The binder covers a surface of the RNA-binding S4 domain-containing protein from Acetobacteraceae where arginine-rich loops lie beside a nonpolar patch of proline, isoleucine and valine, with the acidic C-terminus at one edge.

Target sequence: MSDYQRLDQWLYYARVAKTRSLCAAIVSKGRIRINRQVTDKPHAKLRVGDVLTLPLRPQEPIRVWRIAELGCRRGPAAEASQLYEIIQEE

Starting binder sequence: NSVKIYKRNLRILARLADKYAKKKGLSLKELRKAKKILKKAKKKVLKSQKKVAAEGGLSKELKDLYEKVENKYLNARAILAEGKIAAQQ

Predicted complex (target, then binder):
Amino acid sequence: MSDYQRLDQWLYYARVAKTRSLCAAIVSKGRIRINRQVTDKPHAKLRVGDVLTLPLRPQEPIRVWRIAELGCRRGPAAEASQLYEIIQEE
Amino acid sequence: NSVKIYKRNLRILARLADKYAKKKGLSLKELRKAKKILKKAKKKVLKSQKKVAAEGGLSKELKDLYEKVENKYLNARAILAEGKIAAQQ
Repeated sequence: MSDYQRLDQWLYYARVAKTRSLCAAIVSKGRIRINRQVTDKPHAKLRVGDVLTLPLRPQEPIRVWRIAELGCRRGPAAEASQLYEIIQEE
Repeated sequence: NSVKIYKRNLRILARLADKYAKKKGLSLKELRKAKKILKKAKKKVLKSQKKVAAEGGLSKELKDLYEKVENKYLNARAILAEGKIAAQQ
């Protein structure tokens, strides 16, 4: 059992953006934080229990999520929502 | 001049974002106030950006500057959100 997943791949499975490339581009902008540390590496390792801070859109709330599961595929929205627990949405 | 106003608003937002990204140990009230201040500055940026865009004045340089300042703003907002969670624990 792998204990980590690439950040861009997890974001894709969680349906943060429509494509893996868009997820990687979002990460590369240096906006995403894992456990209060910023990263710009799409291949950064993400583990169950990690806390993500996601400023997804400029006008939308800042989301703080705890990783509940690593993904295995990009499924429907209901499946994607199971991958994380919402700690805070503004 | 609409470009001058837009650039000034961008500089103000960048300075505020840098300021709040560095602050530690803020209370819940201070965090809410900081968020409101940043969002107000962002609204002024967006309003002045609309005017420049309507006049056809959004150069590549201005678009690049906006992106850098937007990243600073979002990073500051993220830090404040994390601070709120920490203050509740």

All structures and binding effects described here come from computation, not from experiment.

The starting binder meets this surface with its third helix. Binder residues Glu67, Glu70, Asn71, Asn75 and Glu82 make polar contacts with the target's arginine cluster of Arg31, Arg33 and Arg36. Binder Leu74, Ala81 and Ile85 lie along the patch formed by target Pro55, Ile62, Val64 and Ile87. Each variant is made from the running best, initially the starting design, and compared with it.

## Variant 1: Glu82Asp

The Glu82Asp variant shows far poorer predicted binding. Binder Glu82, in helix 3, forms salt bridges with target Arg33 and Arg36 and hydrogen-bonds to Thr53. With aspartate, the binder cannot be placed reliably on the target. The charge is retained, so the likely problem is the shorter reach.

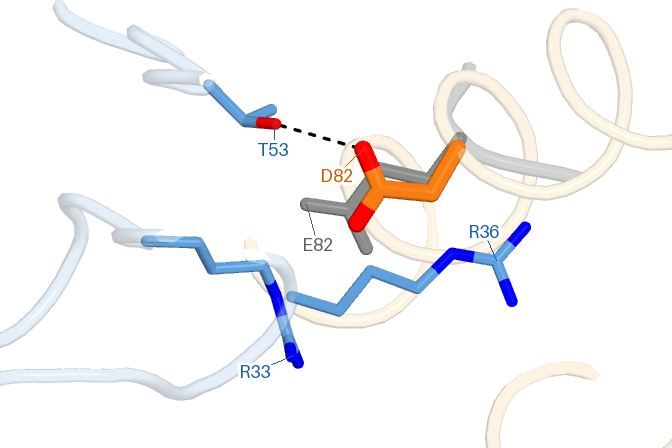
Glu82Asp, with the old side chain in gray, the new one in orange, and target Arg33, Arg36 and Thr53 in blue. The close-ups each come from a single predicted structure, whose polar contacts are dashed; the text counts only contacts that most of the models share.

## Variant 2: Ile85Phe

Where Ile85Phe is made, the binder's predicted affinity drops. Late in helix 3, isoleucine rests against target Val64, Ile87 and Gln88, whereas phenylalanine keeps only Ile87. Both are hydrophobic, which suggests that a branched shape fits here better than a flat ring.

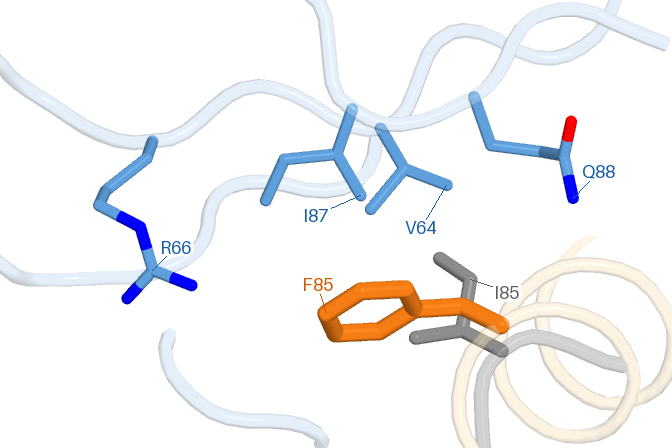
Ile85Phe beside target Val64, Arg66, Ile87 and Gln88.

## Variant 3: Glu67Asp

For the Glu67Asp variant, the modelled interface binds about as well as before. This helix 3 position gives up its salt bridge to target Arg31, while binder Ala78 settles against target Pro55. The bridge may be dispensable because binder Glu70 also pairs with that arginine. The mutation is not kept.

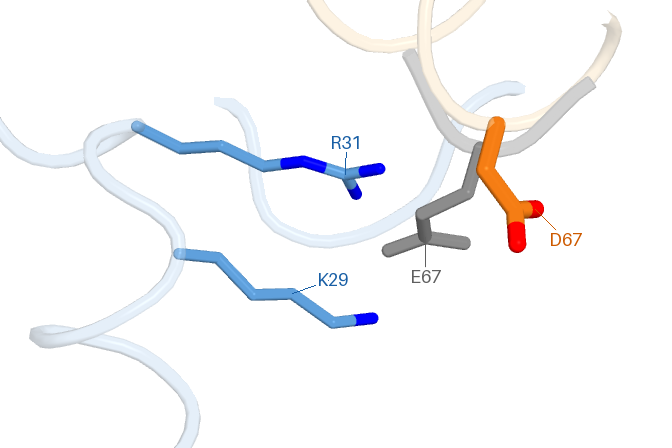
Glu67Asp with target Lys29 and Arg31.

## Variant 4: Glu82Phe

Against the target, Glu82Phe is predicted to make for a much worse binder. Phenylalanine can replace neither glutamate's salt bridges to target Arg33 and Arg36 nor its hydrogen bond to Thr53, and no dependable bound arrangement emerges. Bulk appears to be no substitute for a well-placed carboxylate.

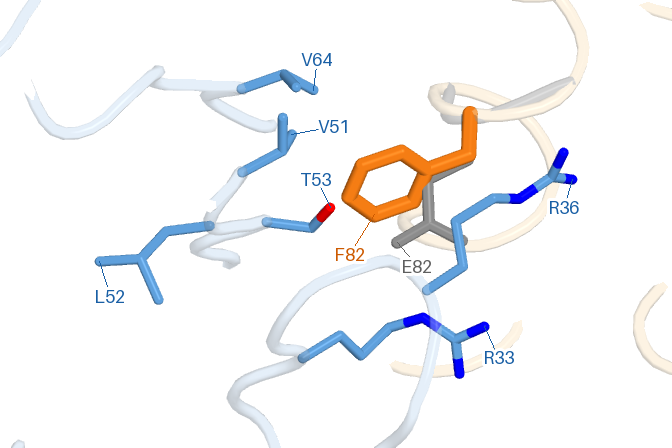
Glu82Phe, superimposed on the earlier design's pose, near target Arg33, Arg36 and Thr53.

## Variant 5: Lys84Arg

The Lys84Arg variant shows essentially unchanged computed binding. Lysine, in helix 3, lies against target Gln88, which arginine only grazes. That contact seems to matter little, and the starting design remains the running best.

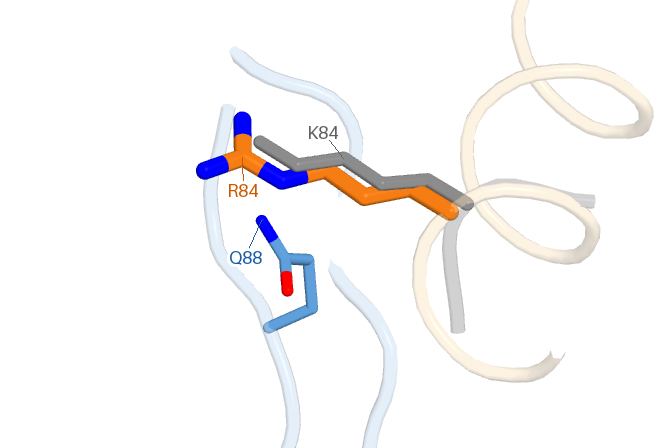
Lys84Arg next to target Gln88.

## Variant 6: Ala78His

Where Ala78His is made, predicted affinity falls steeply. This helix 3 alanine sits just within reach of target Arg33, Thr53 and Ile62. With histidine, the binder's placement becomes uncertain, plausibly because the ring has no room where the helix runs so close to the target.

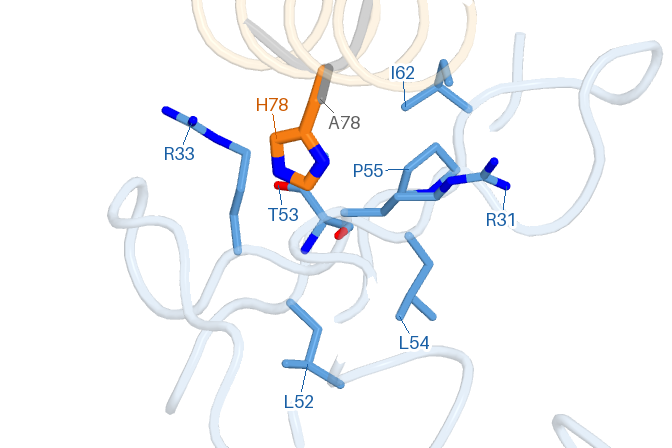
Ala78His, overlaid on the earlier design's pose, among target Arg33, Thr53, Pro55 and Ile62.

## Variant 7: Leu46Ala

For the Leu46Ala variant, the interface is predicted to bind better. Leucine, in helix 2, only brushes target Gln59, and alanine makes no lasting contact. Elsewhere, binder Lys35 gains a salt bridge to target Glu90, and binder Lys42 and Tyr73 come to rest on target Pro58. Trimming the side chain may let these residues approach the target. Leu46Ala is carried forward.

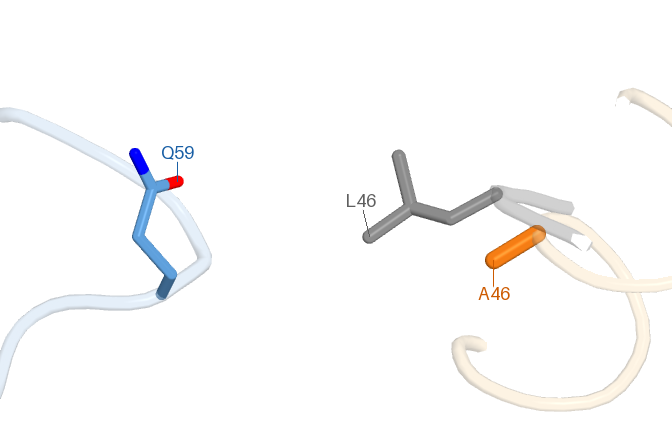
Leu46Ala with target Gln59.

## Variant 8: Ala81Lys

Ala81Lys makes for a binder of about the same expected strength. Alanine, in helix 3, touches target Ile62, and the longer lysine also reaches Val64 and Glu89, though without a salt bridge. The added packing brings no clear benefit, so the running best keeps alanine.

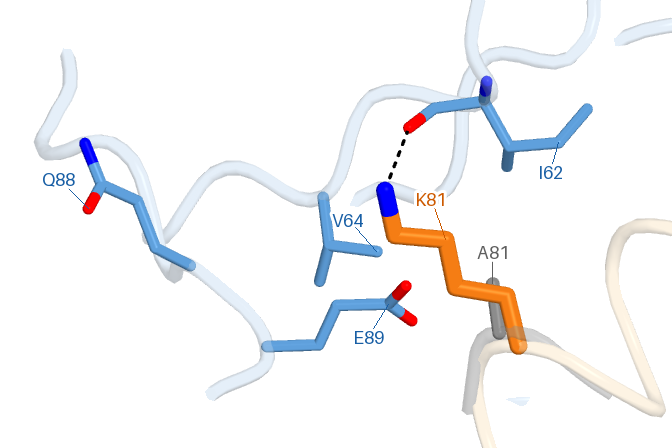
Ala81Lys beside target Ile62, Val64, Gln88 and Glu89.

## Variant 9: Ala78Thr

The Ala78Thr variant shows much poorer modelled binding. Threonine retains alanine's contact with target Pro55 and adds Arg33, but the interface rearranges. Binder Arg77 gains hydrogen bonds to the target backbone at Pro58 and Glu60, while binder Lys35 and Glu70 lose their salt bridges and binder Lys42 leaves target Pro58. As with histidine, extra bulk probably disturbs how the helix sits.

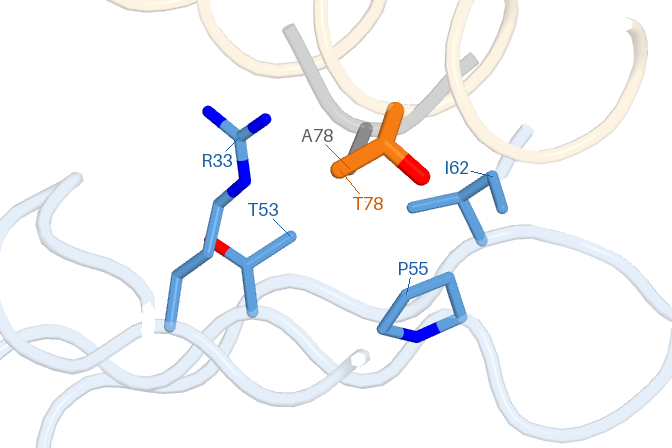
Ala78Thr among target Arg33, Thr53, Pro55 and Ile62.

## Variant 10: Lys42Met

Where Lys42Met is made, the binder's predicted affinity climbs. Either residue at this helix 2 position lies against target Pro58, so the contacts alone do not explain the gain. Uncharged methionine may be a better partner for the nonpolar proline ring. Lys42Met joins Leu46Ala in the running best.

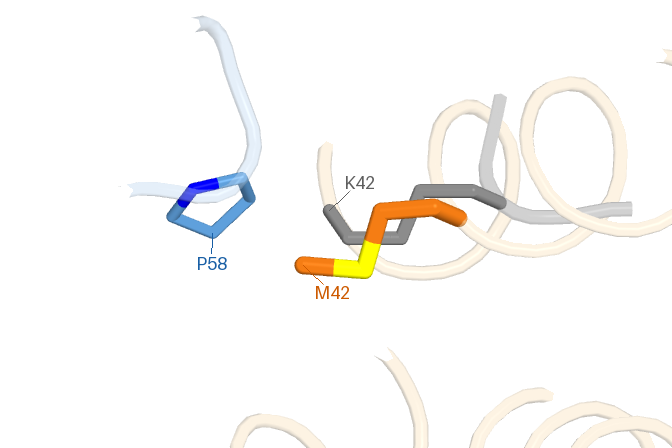
Lys42Met next to target Pro58.

## Variant 11: Lys84Arg

For Lys84Arg on this newer background, the modelled interface binds much as before. Lysine here only skims target Gln88, whereas arginine lies against target Glu90 and forms a salt bridge with it. An ion pair with a probably mobile chain end may be worth little. The mutation is not kept.

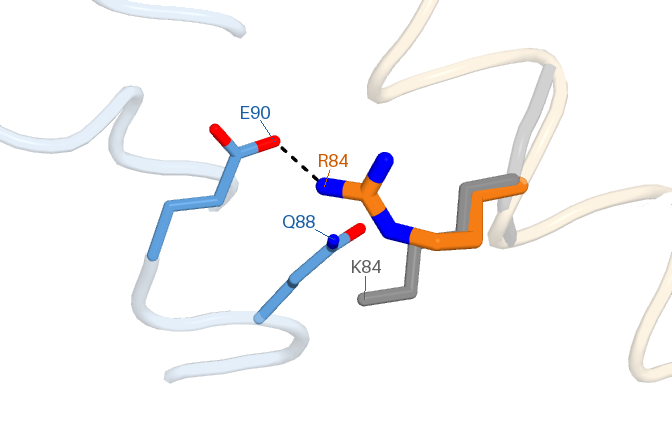
Lys84Arg with target Gln88 and Glu90.

## Variant 12: Glu82Ser

Glu82Ser is predicted to make for a far worse binder. Serine still touches target Arg36, but the salt bridges to Arg33 and Arg36 and the hydrogen bond to Thr53 are gone. Together with aspartate and phenylalanine, this suggests that the position needs both negative charge and glutamate's length.

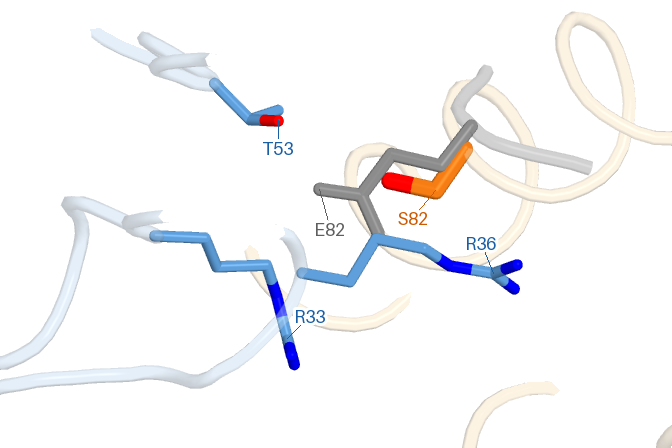
Glu82Ser beside target Arg33, Arg36 and Thr53.

## Variant 13: Asn1Gln

The Asn1Gln variant shows practically unchanged predicted binding. Neither amide, in the loop at the binder's N-terminus, makes a persistent contact with the target. The running best stays as it is.

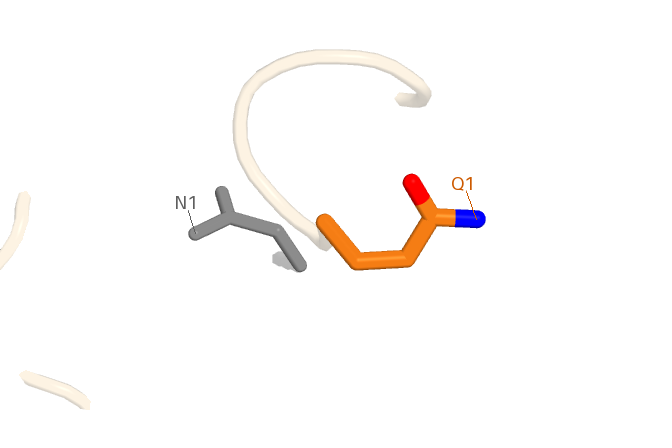
Asn1Gln, with no target residue near enough to draw.

## Variant 14: Leu74Phe

Where Leu74Phe is made, computed affinity falls sharply. Leucine, in helix 3, nestles among target Arg31, Pro55, Arg57 and Pro58, and phenylalanine adds Leu56. Binder Lys39 and Tyr73 gain hydrogen bonds to the target backbone, but binder Glu70 and Ala78 lose their packing against target Pro58 and Pro55, respectively. The ring seems to unseat its neighbours, at a cost the new contacts do not repay.

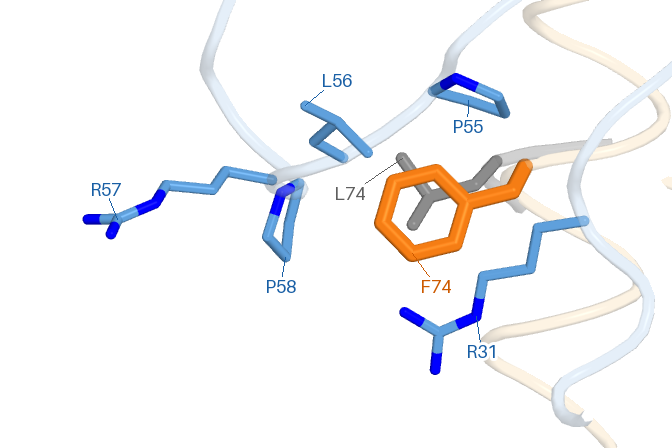
Leu74Phe among target Arg31, Pro55, Leu56, Arg57 and Pro58.

## Variant 15: Gln88Arg

For the Gln88Arg variant, the interface is expected to bind about the same. The binder's Gln88, at the end of helix 3, makes only glancing contact with the target's own Gln88, and arginine finds no stable partner. Glutamine stays.

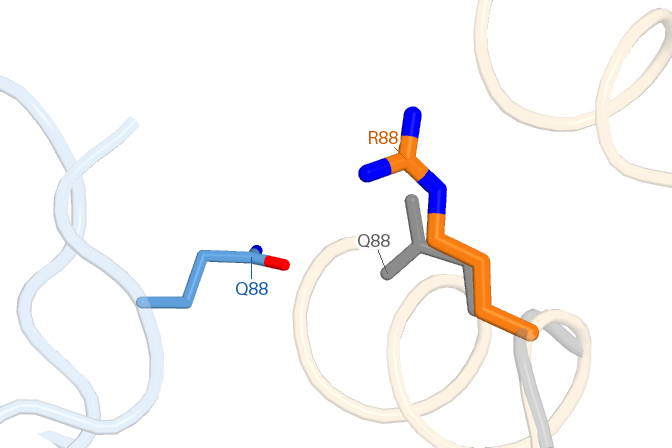
Binder mutation Gln88Arg near target Gln88.

## Variant 16: Ala53Lys

Ala53Lys makes for a binder of roughly unchanged predicted strength. Neither residue at this helix 2 position holds a contact with the target, so the added charge presumably faces solvent. It is not carried forward.

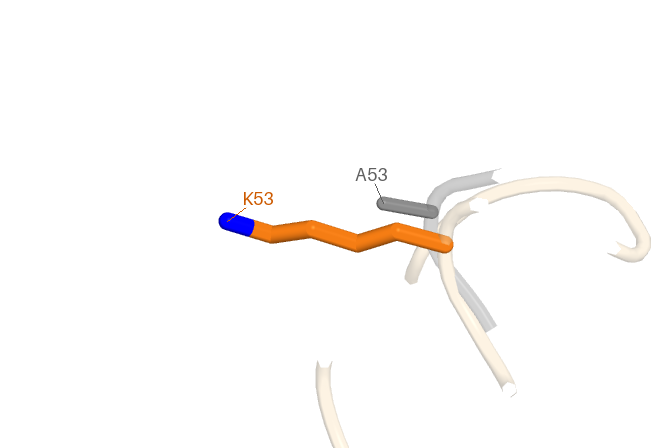
Ala53Lys, with no target residue close enough to show.

## Variant 17: Arg77Trp

The Arg77Trp variant shows far poorer computed binding. Both side chains reach from helix 3 to target Ile62, so the contacts leave the loss unexplained. Arginine's flexibility, or its charge near target Glu60 and Glu90, may be what the rigid, neutral indole lacks.

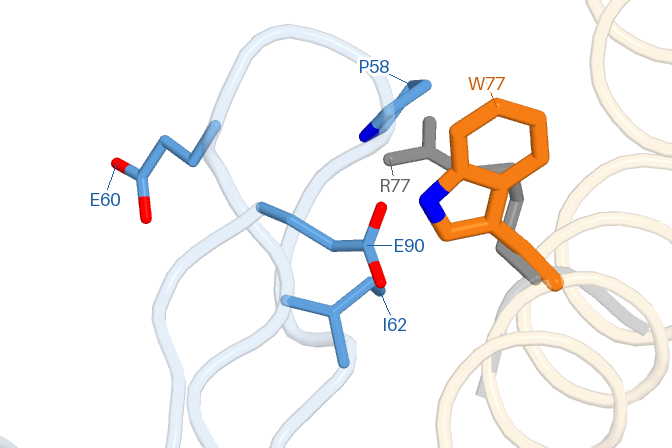
Arg77Trp with target Pro58, Glu60, Ile62 and Glu90.

## Variant 18: Leu74Thr

Where Leu74Thr is made, predicted affinity drops a long way. Threonine keeps leucine's contacts with target Arg31 and Pro55 but no longer reaches Arg57 or Pro58. Binder Met42 also leaves target Pro58, although binder Arg77 gains hydrogen bonds to the target backbone at Pro58 and Glu60. Since a smaller polar residue and a larger aromatic one both fare badly, the site appears matched to leucine's size and shape.

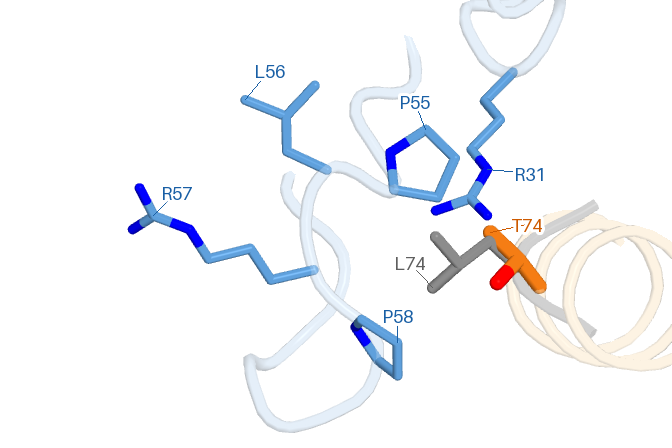
Leu74Thr among target Arg31, Pro55, Leu56, Arg57 and Pro58.

## Variant 19: Ala81Lys

For Ala81Lys on the current background, the modelled interface binds better. Lysine again extends alanine's contact with target Ile62 to Val64 and Glu89, and this time it also forms a salt bridge with Glu89. Binder Ile85 loses touch with target Gln88. Lysine's hydrocarbon stem can cover the nonpolar residues while its tip meets the acid, and that pairing may account for the difference from variant 8. The backgrounds differ only by Lys42Met, but the contacts do not show how it would help. Ala81Lys is kept.

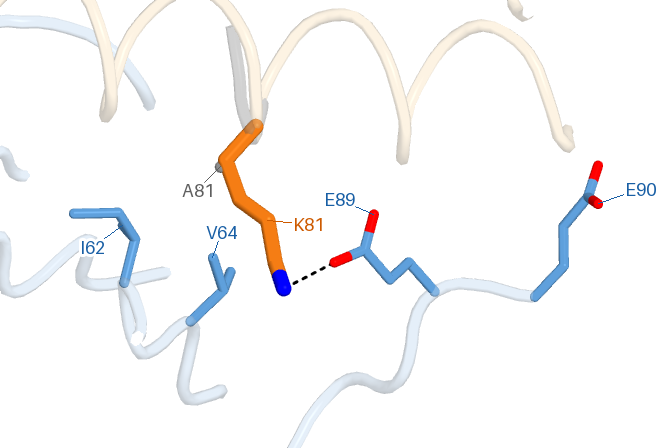
Ala81Lys beside target Ile62, Val64, Glu89 and Glu90.

## The overall best

The best design is Lys42Met/Leu46Ala/Ala81Lys. It is predicted to bind far better than the start, and its interface is modelled with confidence.

Final binder sequence: NSVKIYKRNLRILARLADKYAKKKGLSLKELRKAKKILKKAMKKVAKSQKKVAAEGGLSKELKDLYEKVENKYLNARAILKEGKIAAQQ

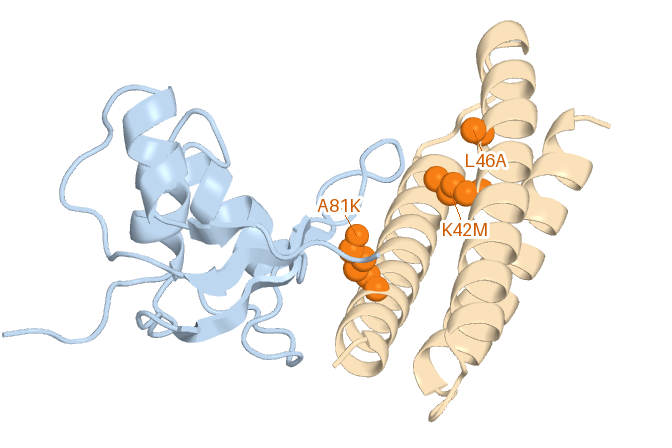
The whole final complex, with the target in pale blue, the binder in pale orange and the side chains that differ from the start as orange spheres.

## What this target wants

The predictions favor a closely seated helix that offers polar groups to the target's arginines and well-fitted aliphatic side chains to its nonpolar patch. On the binder, that means glutamate at 82 for target Arg33, Arg36 and Thr53, leucine at 74 against the target's prolines, and a small alanine at 78. Arginine is preferred to tryptophan at 77, and isoleucine to phenylalanine at 85. Binder Glu70, Asn71, Tyr73 and Asn75 also contact the target, though no variant tests them.

Around this core, the predictions favor methionine at binder position 42 against target Pro58, alanine at 46, and lysine at 81 when it can pair with target Glu89. The mutations tried at binder positions 1, 53, 67, 84 and 88 make little predicted difference. The changes to avoid are shortening or neutralizing binder Glu82, enlarging Ala78, trading Leu74 for a small polar residue, and placing aromatic rings at 74, 77 or 85.